# Reading a minibinder's interface with ribosomal protein bL21

An arginine stood out on our target, a positive charge on a strand beside a stretch of largely hydrophobic surface. The target was large ribosomal subunit protein bL21, and the binder was a pair of helices, 63 residues in all. Every structure and binding outcome here was computed rather than measured.

Target sequence: MYAIIKTGGKQYRVTEGQMLKVEKLAQDVGQSVKFDDVLMVAAGDELHIGTPSVKDAAVTAEVVDQGRQAKIEIIKFKRRKHHMKRQGHRQDFTAVKITEIALGKAKKEVKTDGA

Starting binder: GSEEEEAELMRELEELERMMFEQTRLIIRLKMSGAASAAEIENLMRILMEYVRQAEEVDAALQ

In silico complex, binder last:
Amino acid sequence: MYAIIKTGGKQYRVTEGQMLKVEKLAQDVGQSVKFDDVLMVAAGDELHIGTPSVKDAAVTAEVVDQGRQAKIEIIKFKRRKHHMKRQGHRQDFTAVKITEIALGKAKKEVKTDGA
Amino acid sequence: GSEEEEAELMRELEELERMMFEQTRLIIRLKMSGAASAAEIENLMRILMEYVRQAEEVDAALQ
């Protein structure tokens, strides 16, 4: 099950249990965050698209770290194979663990194959 | 595994994600504006589902 959320002006593909870095949030480490701007949810063969957000859908996450500019990078100085070279632009970020992708009472909207 | 194969799969996944984001936003705009027929929306949703399934395949290959 996947969802696309929008937070901090950016979109992210998320799954339950995933660790994700997003634009800084106000919550402290250990607090729960709810992302209500869910643009899409893909659950099995069902696809739910928002107008502009999927009604009653939400992604719940727990804050696991509040990122700082440089303090932790010293521990990981072996950064030879960066796959995301743009992530270094932000000095502040919030790391969250996706705990639940909730699909509200929305009906199925996905049309099956048309072949 | 090969590091080059993993890097290629990662690039493919990143491209699929970008296409998914763009396709999702397009469908939302068209649904909200009413500028597209139901059949056009259904076709765009099929394409989006293809991206989702391809991304799942790449995720599995990256194991």

That arginine, the target's Arg13, paired with the binder's Glu17 and Asp59. Farther along, the helices covered the target's Ile4, Leu39, Leu47 and Ile49. Every mutation was in the binder, and each mutant was compared with its parent, the best design up to that point.

## Met45 to Asp

We begin on helix 2, where Met45 rested against the target's Leu47. Predicted affinity fell steeply from the parent's. No reliable pose emerged, probably because a short, charged carboxylate made a poor neighbor for leucine.

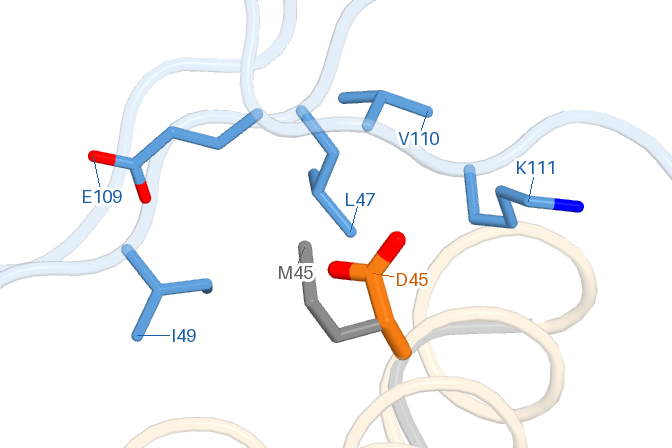
Met45 to Asp, overlaid on the parent's pose near target Leu47 and Ile49, with the old side chain gray, the new one orange and target residues blue. Dashes in these pictures mark polar contacts in a single prediction; some don't hold up in repeat predictions, and the text doesn't count them.

## Glu56 to Met and Asp59 to Glu

On helix 2, Glu56 lay against the target's Tyr2, and Asp59 paired with its Arg13. With both replaced, modelled affinity was roughly preserved. The new residues kept those contacts, which may explain the tolerance, although the binder's Arg53 lost its salt bridge to the target's Asp45.

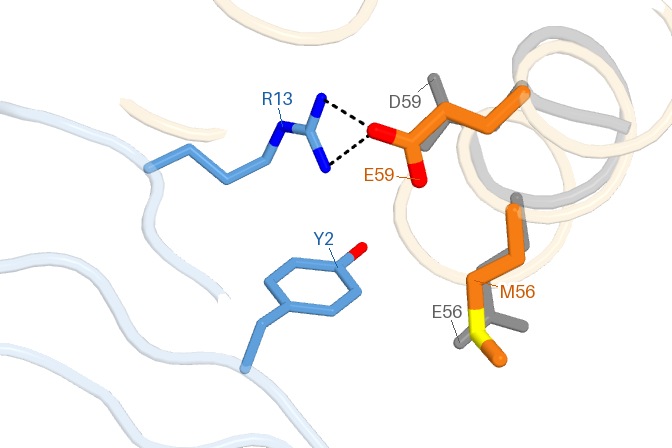
Glu56 to Met and Asp59 to Glu, with target Tyr2 and Arg13.

## Phe21 to Asn and Met45 to Ile

Phe21, on helix 1, covered the target's Ile4, Gln11, Tyr12 and Arg13, while Met45 met its Leu47. Following these mutations, the complex showed impaired predicted binding. Ile45 still reached Leu47, but Asn21 offered only a backbone hydrogen bond to Gln11. Lost hydrophobic cover was a plausible cause, though neither mutation was tested alone.

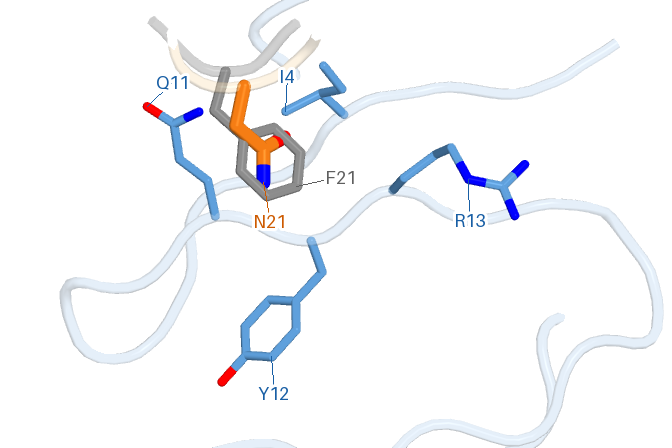
Phe21 to Asn, with target Ile4, Gln11, Tyr12 and Arg13.

## Met45 to Arg

Here the methionine beside the target's Leu47 became arginine. The computed verdict on binding was steady. Arg45 lay along the target's Leu47 and Ile49 and hydrogen-bonded to the Leu47 backbone. Unlike aspartate, arginine has a long hydrocarbon stem, which presumably stood in for methionine. The parent was retained.

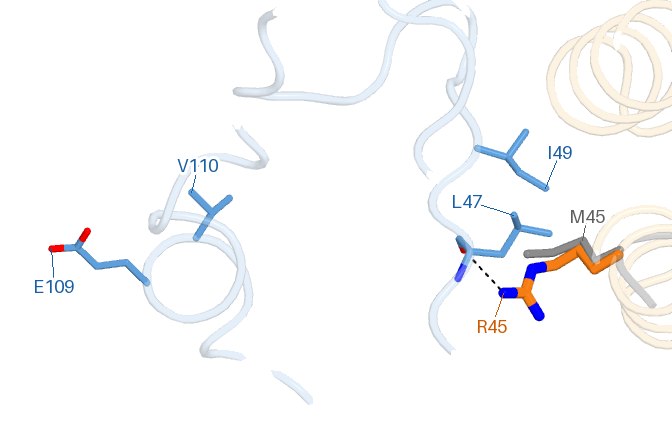
Met45 to Arg, with target Leu47 and Ile49.

## Glu14 to Ala, Glu17 to Arg and Arg25 to Gln

On helix 1, Glu14 had no stable partner, Glu17 paired with the target's Arg13, and Arg25 hydrogen-bonded to its Gln11. This mutant's predicted engagement faded sharply, leaving no trustworthy pose. Repulsion between the new Arg17 and the target's arginine was a reasonable suspect among the three changes.

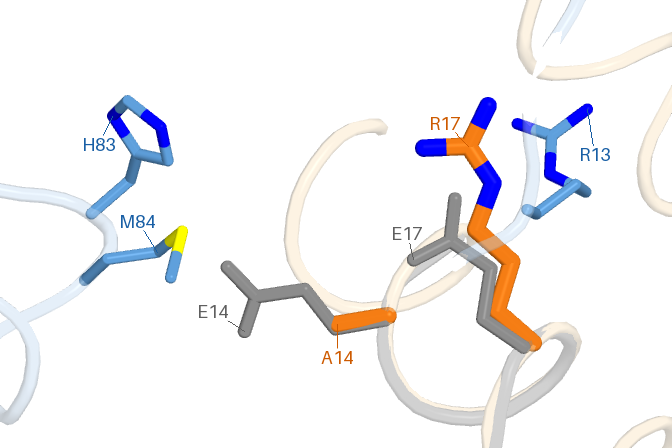
Glu14 to Ala and Glu17 to Arg, overlaid on the parent's pose, with target Arg13, His83 and Met84.

## Phe21 to Glu, Met45 to Val and Leu48 to Phe

Phe21 covered the patch around the target's Ile4, while Met45 and Leu48 shared its Leu47. Expected affinity declined severely, and the binder could not be placed with confidence. Charge on a hydrophobic patch, a shorter side chain and a bulkier one could each have contributed.

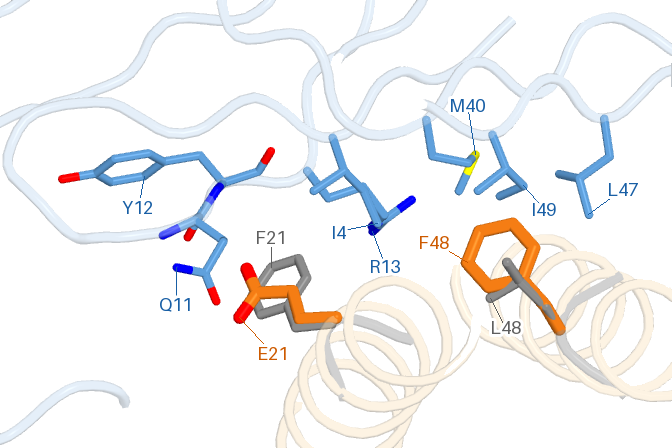
Phe21 to Glu and Leu48 to Phe, overlaid on the parent's pose, with target residues including Ile4, Tyr12 and Leu47.

## Met10 to Trp, Glu17 to Gln and Leu48 to Lys

Met10, on helix 1, made no lasting contact; Glu17 held the target's Arg13, and Leu48 touched its Leu47. With these three mutations, predicted affinity slipped. The binder adopted another pose, in which none of the new residues had a stable partner. Removing a salt bridge and a hydrophobic contact together may have undermined the original arrangement.

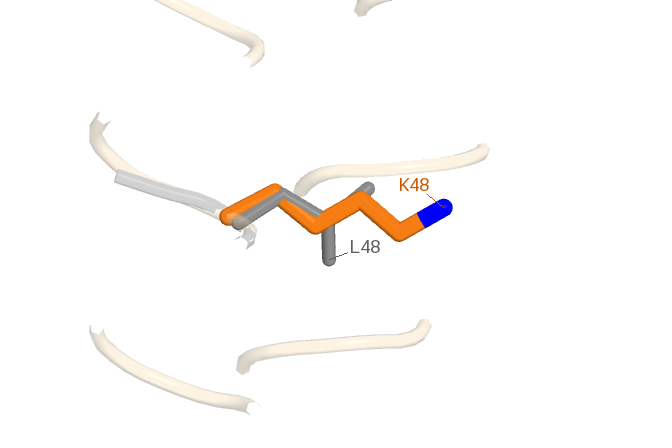
Leu48 to Lys, with the parent overlaid on the new pose and no target residue near enough to draw.

## Met20 to Leu, Glu42 to Pro and Asp59 to Ile

Met20, on helix 1, leaned on the target's Arg13, and Asp59 paired with it. Glu42, on helix 2, had no regular partner. After these mutations, modelled binding weakened. Leu20 met the target's Tyr2 instead, and Ile59 touched Arg13 without balancing its charge. The missing salt bridge could have been responsible, as could proline disturbing the helix.

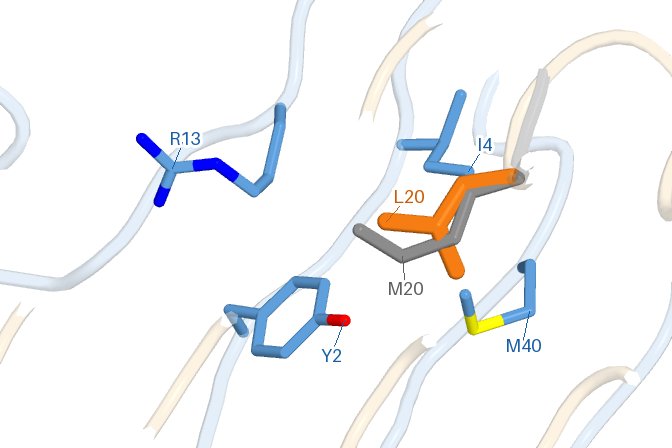
Met20 to Leu, with target Tyr2, Ile4, Arg13 and Met40.

## Gln23 to Thr, Arg25 to Glu and Asp59 to Glu

Gln23, on helix 1, had no persistent contact, while Arg25 and Asp59 engaged the target's Gln11 and Arg13, respectively. The predicted binding verdict was little change. Glu25 kept the hydrogen bond, touched the target's Leu39 and gained a salt bridge to its Lys6; Glu59 still paired with Arg13. Notice that extra contacts brought no evident benefit.

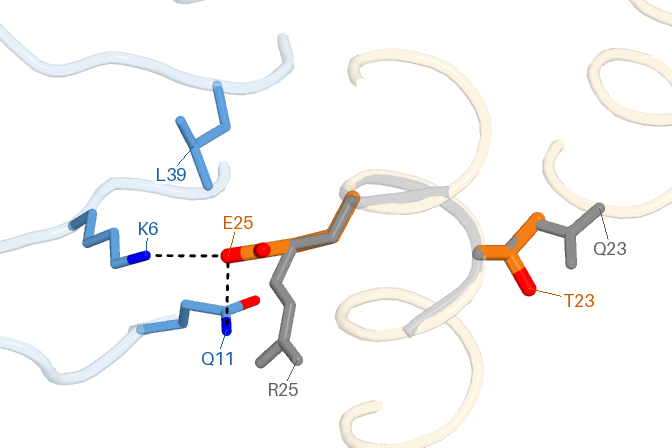
Gln23 to Thr and Arg25 to Glu, with target Lys6, Gln11 and Leu39.

## Phe21 to Ile and Met45 to Arg

We return to Phe21, over the target's Ile4 and Gln11 through Arg13, and to Met45, beside its Leu47. Predicted engagement intensified, and this mutant became the parent.

Ile21 kept all of the phenylalanine's partners except Arg13, and Arg45 again bonded to the Leu47 backbone. The binder's Thr24 now reached the target's Ile4 and Met40. Since Arg45 alone had been neutral, the gain pointed to Ile21 or to the pairing; perhaps the smaller hydrophobe let helix 1 settle closer.

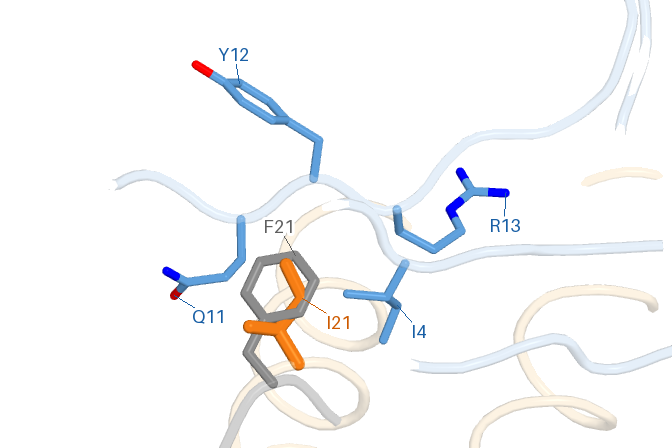
Phe21 to Ile, with target Ile4, Gln11, Tyr12 and Arg13.

## Ala55 to Pro

In this parent, Ala55 on helix 2 sat against the target's Tyr2 and made a backbone hydrogen bond with it. Computed affinity dropped far below the parent's. Pro55 had no stable contact, and the neighboring Glu56 also lost Tyr2. Proline lacks the amide hydrogen a helix relies on, so it probably distorted this stretch.

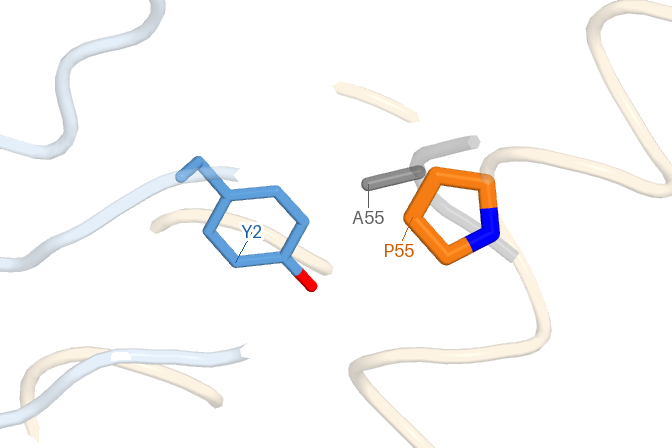
Ala55 to Pro, with target Tyr2.

## Ala55 to Arg

The same alanine against the target's Tyr2 next became arginine. With this mutation, expected affinity decreased. Arg55 brought its positive charge near the target's Arg13, and the binder's Glu56 and Asp59 lost hydrogen bonds to Tyr2. Both bulk and repulsion seemed likely causes.

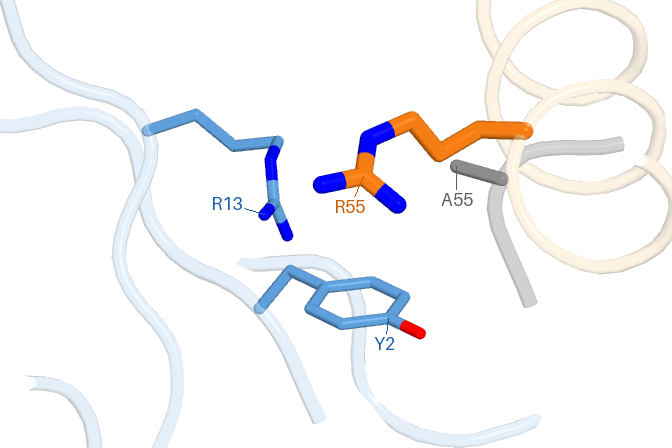
Ala55 to Arg, with target Tyr2 and Arg13.

## Glu17 to Asp

Glu17 lay against the target's Arg13 and formed a salt bridge with it. Following the mutation, the complex showed improved predicted binding, and Asp17 was carried forward. It kept both interactions, while the binder's Met20 lost touch with the target's Tyr2. The contacts did not explain the gain, though a shorter acid may hold the ion pair with less flexibility.

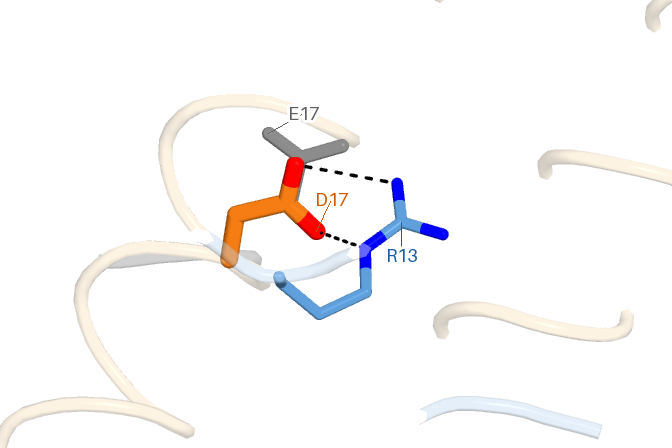
Glu17 to Asp, with target Arg13.

## Lys31 to Phe, Met32 to Tyr and Glu56 to Asp

Late in helix 1, Lys31 touched the target's Thr51 and hydrogen-bonded to its Ile49 backbone, while Met32 covered its Thr51 and Pro52. Glu56 engaged its Tyr2. The modelled verdict was much worse binding. Phe31 kept only Thr51, Tyr32 had no stable partner, and Asp56 still held Tyr2. Two rigid rings may have fitted this target loop poorly, though neither was tested separately.

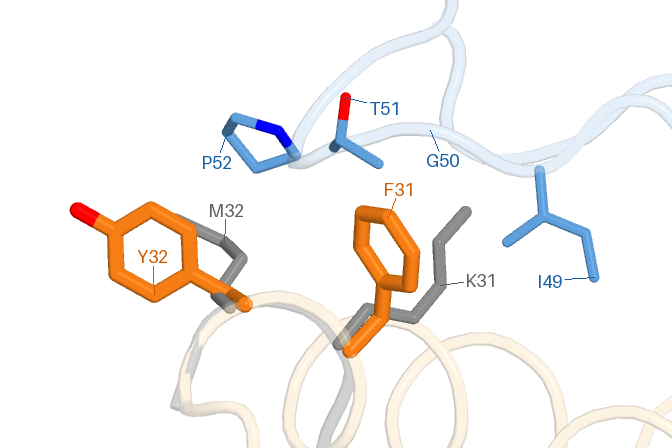
Lys31 to Phe and Met32 to Tyr, with target Ile49 through Pro52.

## Glu4 to Ala, Arg25 to Met and Lys31 to Met

Glu4, early in helix 1, had no regular contact. Arg25 by now only grazed the target's Gln11, and Lys31 met its Ile49 and Thr51. Predicted engagement remained about level. Met25 rested on Gln11, and Met31 on Ile49 and Thr51, so nonpolar contact may have offset the lost hydrogen bond.

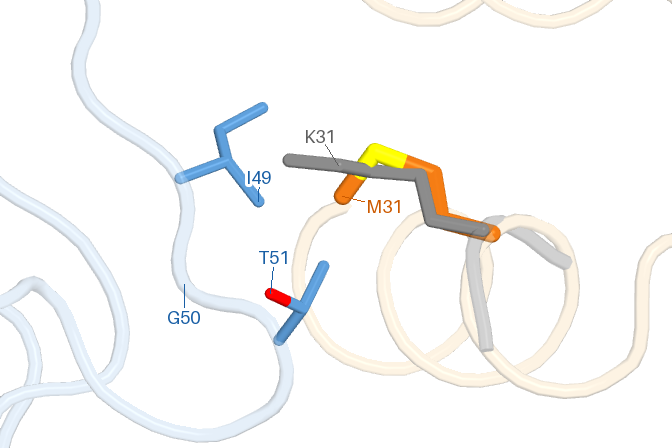
Lys31 to Met, with target Ile49, Gly50 and Thr51.

## Met20 to Arg and Ile21 to Leu

Met20 touched the target's Arg13, and Ile21 covered its Ile4, Gln11 and Tyr12. Predicted affinity showed a large decline. The pose changed, leaving both new residues without stable partners. Another positive charge near Arg13 was a plausible cause, but leucine's different branching could also have mattered.

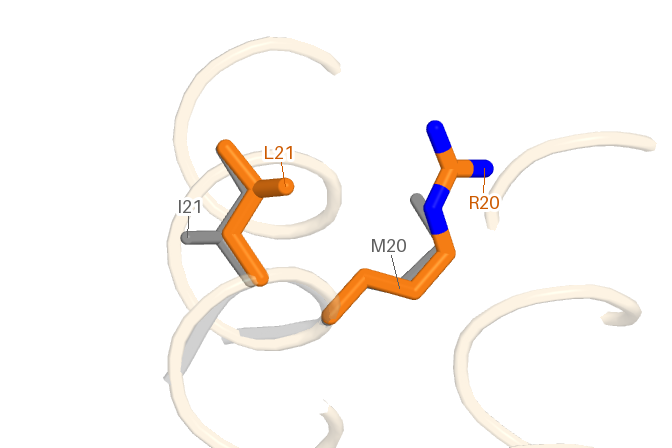
Met20 to Arg and Ile21 to Leu, with the parent overlaid on the new pose and no target residue near enough to draw.

## Glu3 to Pro and Glu56 to Lys

Glu3, at the start of helix 1, had no lasting partner; Glu56 lay on the target's Tyr2, with a backbone hydrogen bond to it. With both mutations, computed affinity was essentially maintained. Lys56 kept those interactions and reached the backbone of the target's Gly44. Proline was presumably tolerated because it sat at a helix tip, off the interface.

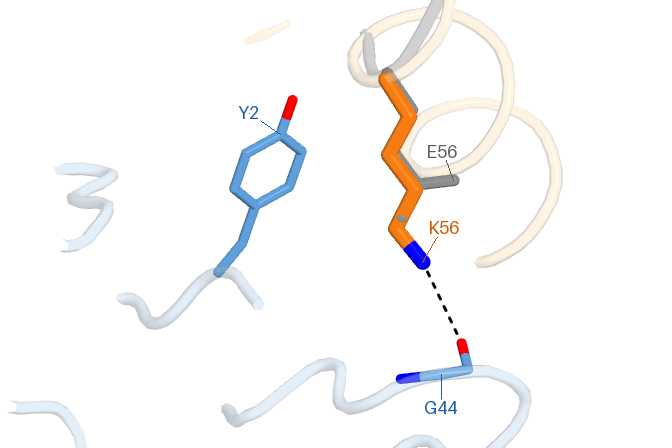
Glu56 to Lys in the double mutant, with target Tyr2 and Gly44.

## Glu56 to Lys

Now the glutamate against the target's Tyr2 was replaced alone. Following this charge reversal, predicted binding was about unchanged. Lys56 preserved the packing and backbone hydrogen bond, neither of which needs an acid. As in the double mutant, the binder's Arg53 lost its salt bridge to the target's Asp45, which therefore seemed dispensable.

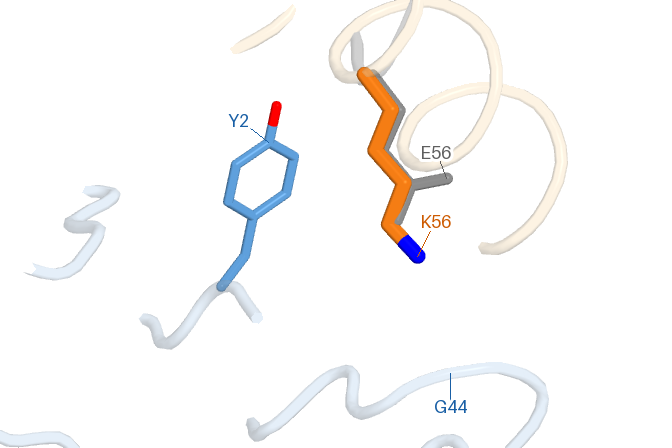
Glu56 to Lys alone, with target Tyr2 and Gly44.

## Gly1 to Ser, Glu8 to Ala and Lys31 to Met

Neither the terminal Gly1 nor Glu8 on helix 1 made a stable contact, while Lys31 engaged the target's Ile49 backbone and Thr51. The computed verdict was improved binding, and all three mutations were kept. Met31 lay against Ile49 and Thr51, and the other two still had no partners. That packing may have helped, but Met31 had also appeared in a neutral mutant, so the contacts left the credit unresolved.

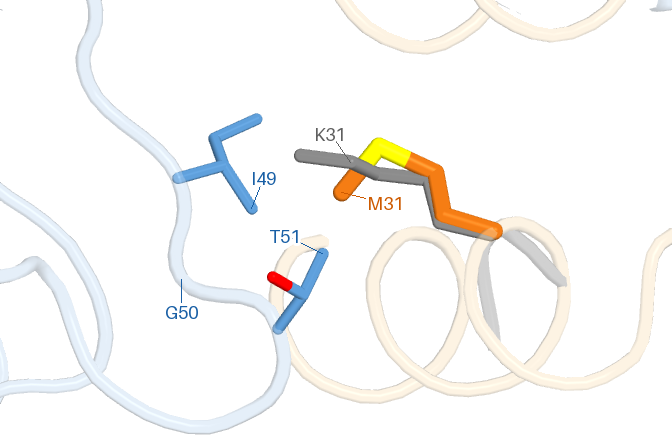
Lys31 to Met, with the parent overlaid on the new pose, beside target Ile49, Gly50 and Thr51.

## What the target asked of a binder

That last mutant was the best overall, with a confidently modelled interface and far better predicted binding than the starting design. It carried Ser1, Ala8, Asp17, Ile21, Met31 and Arg45.

Final binder: SSEEEEAALMRELEELDRMMIEQTRLIIRLMMSGAASAAEIENLRRILMEYVRQAEEVDAALQ

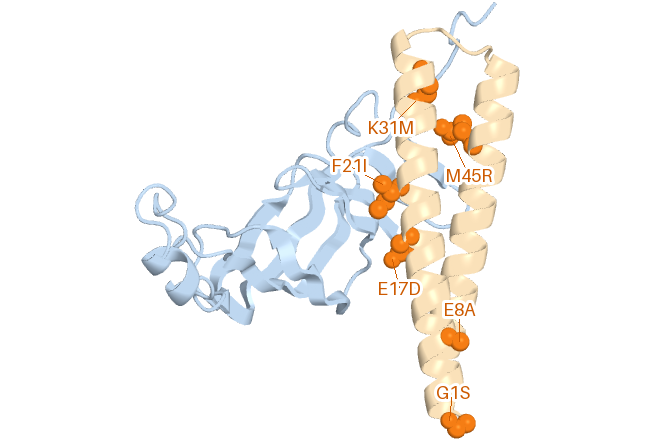
The final complex, with the target pale blue, the binder pale orange and side chains that differ from the start as orange spheres.

So what did the predictions favor? Around the target's Arg13, they favored acids: aspartate at binder position 17, and either aspartate or glutamate at 59. Beside the target's Tyr2, they favored alanine at 55, while 56 accepted varied side chains.

Across the hydrophobic surface, they favored isoleucine at binder position 21 over the target's Ile4, and leucine at 48 against its Leu47. Position 45 suited a long side chain, methionine or arginine. Methionines at 31 and 32 covered the target's Ile49, Thr51 and Pro52, alongside the binder's Ile27 and Ile28, which were never varied.

The predictions argued against aspartate at 45, proline at 55 and positive charge near the target's Arg13. With less certainty, because the mutations came in groups, they also disfavored polar side chains at 21 and 48, and aromatic rings at 31 and 32.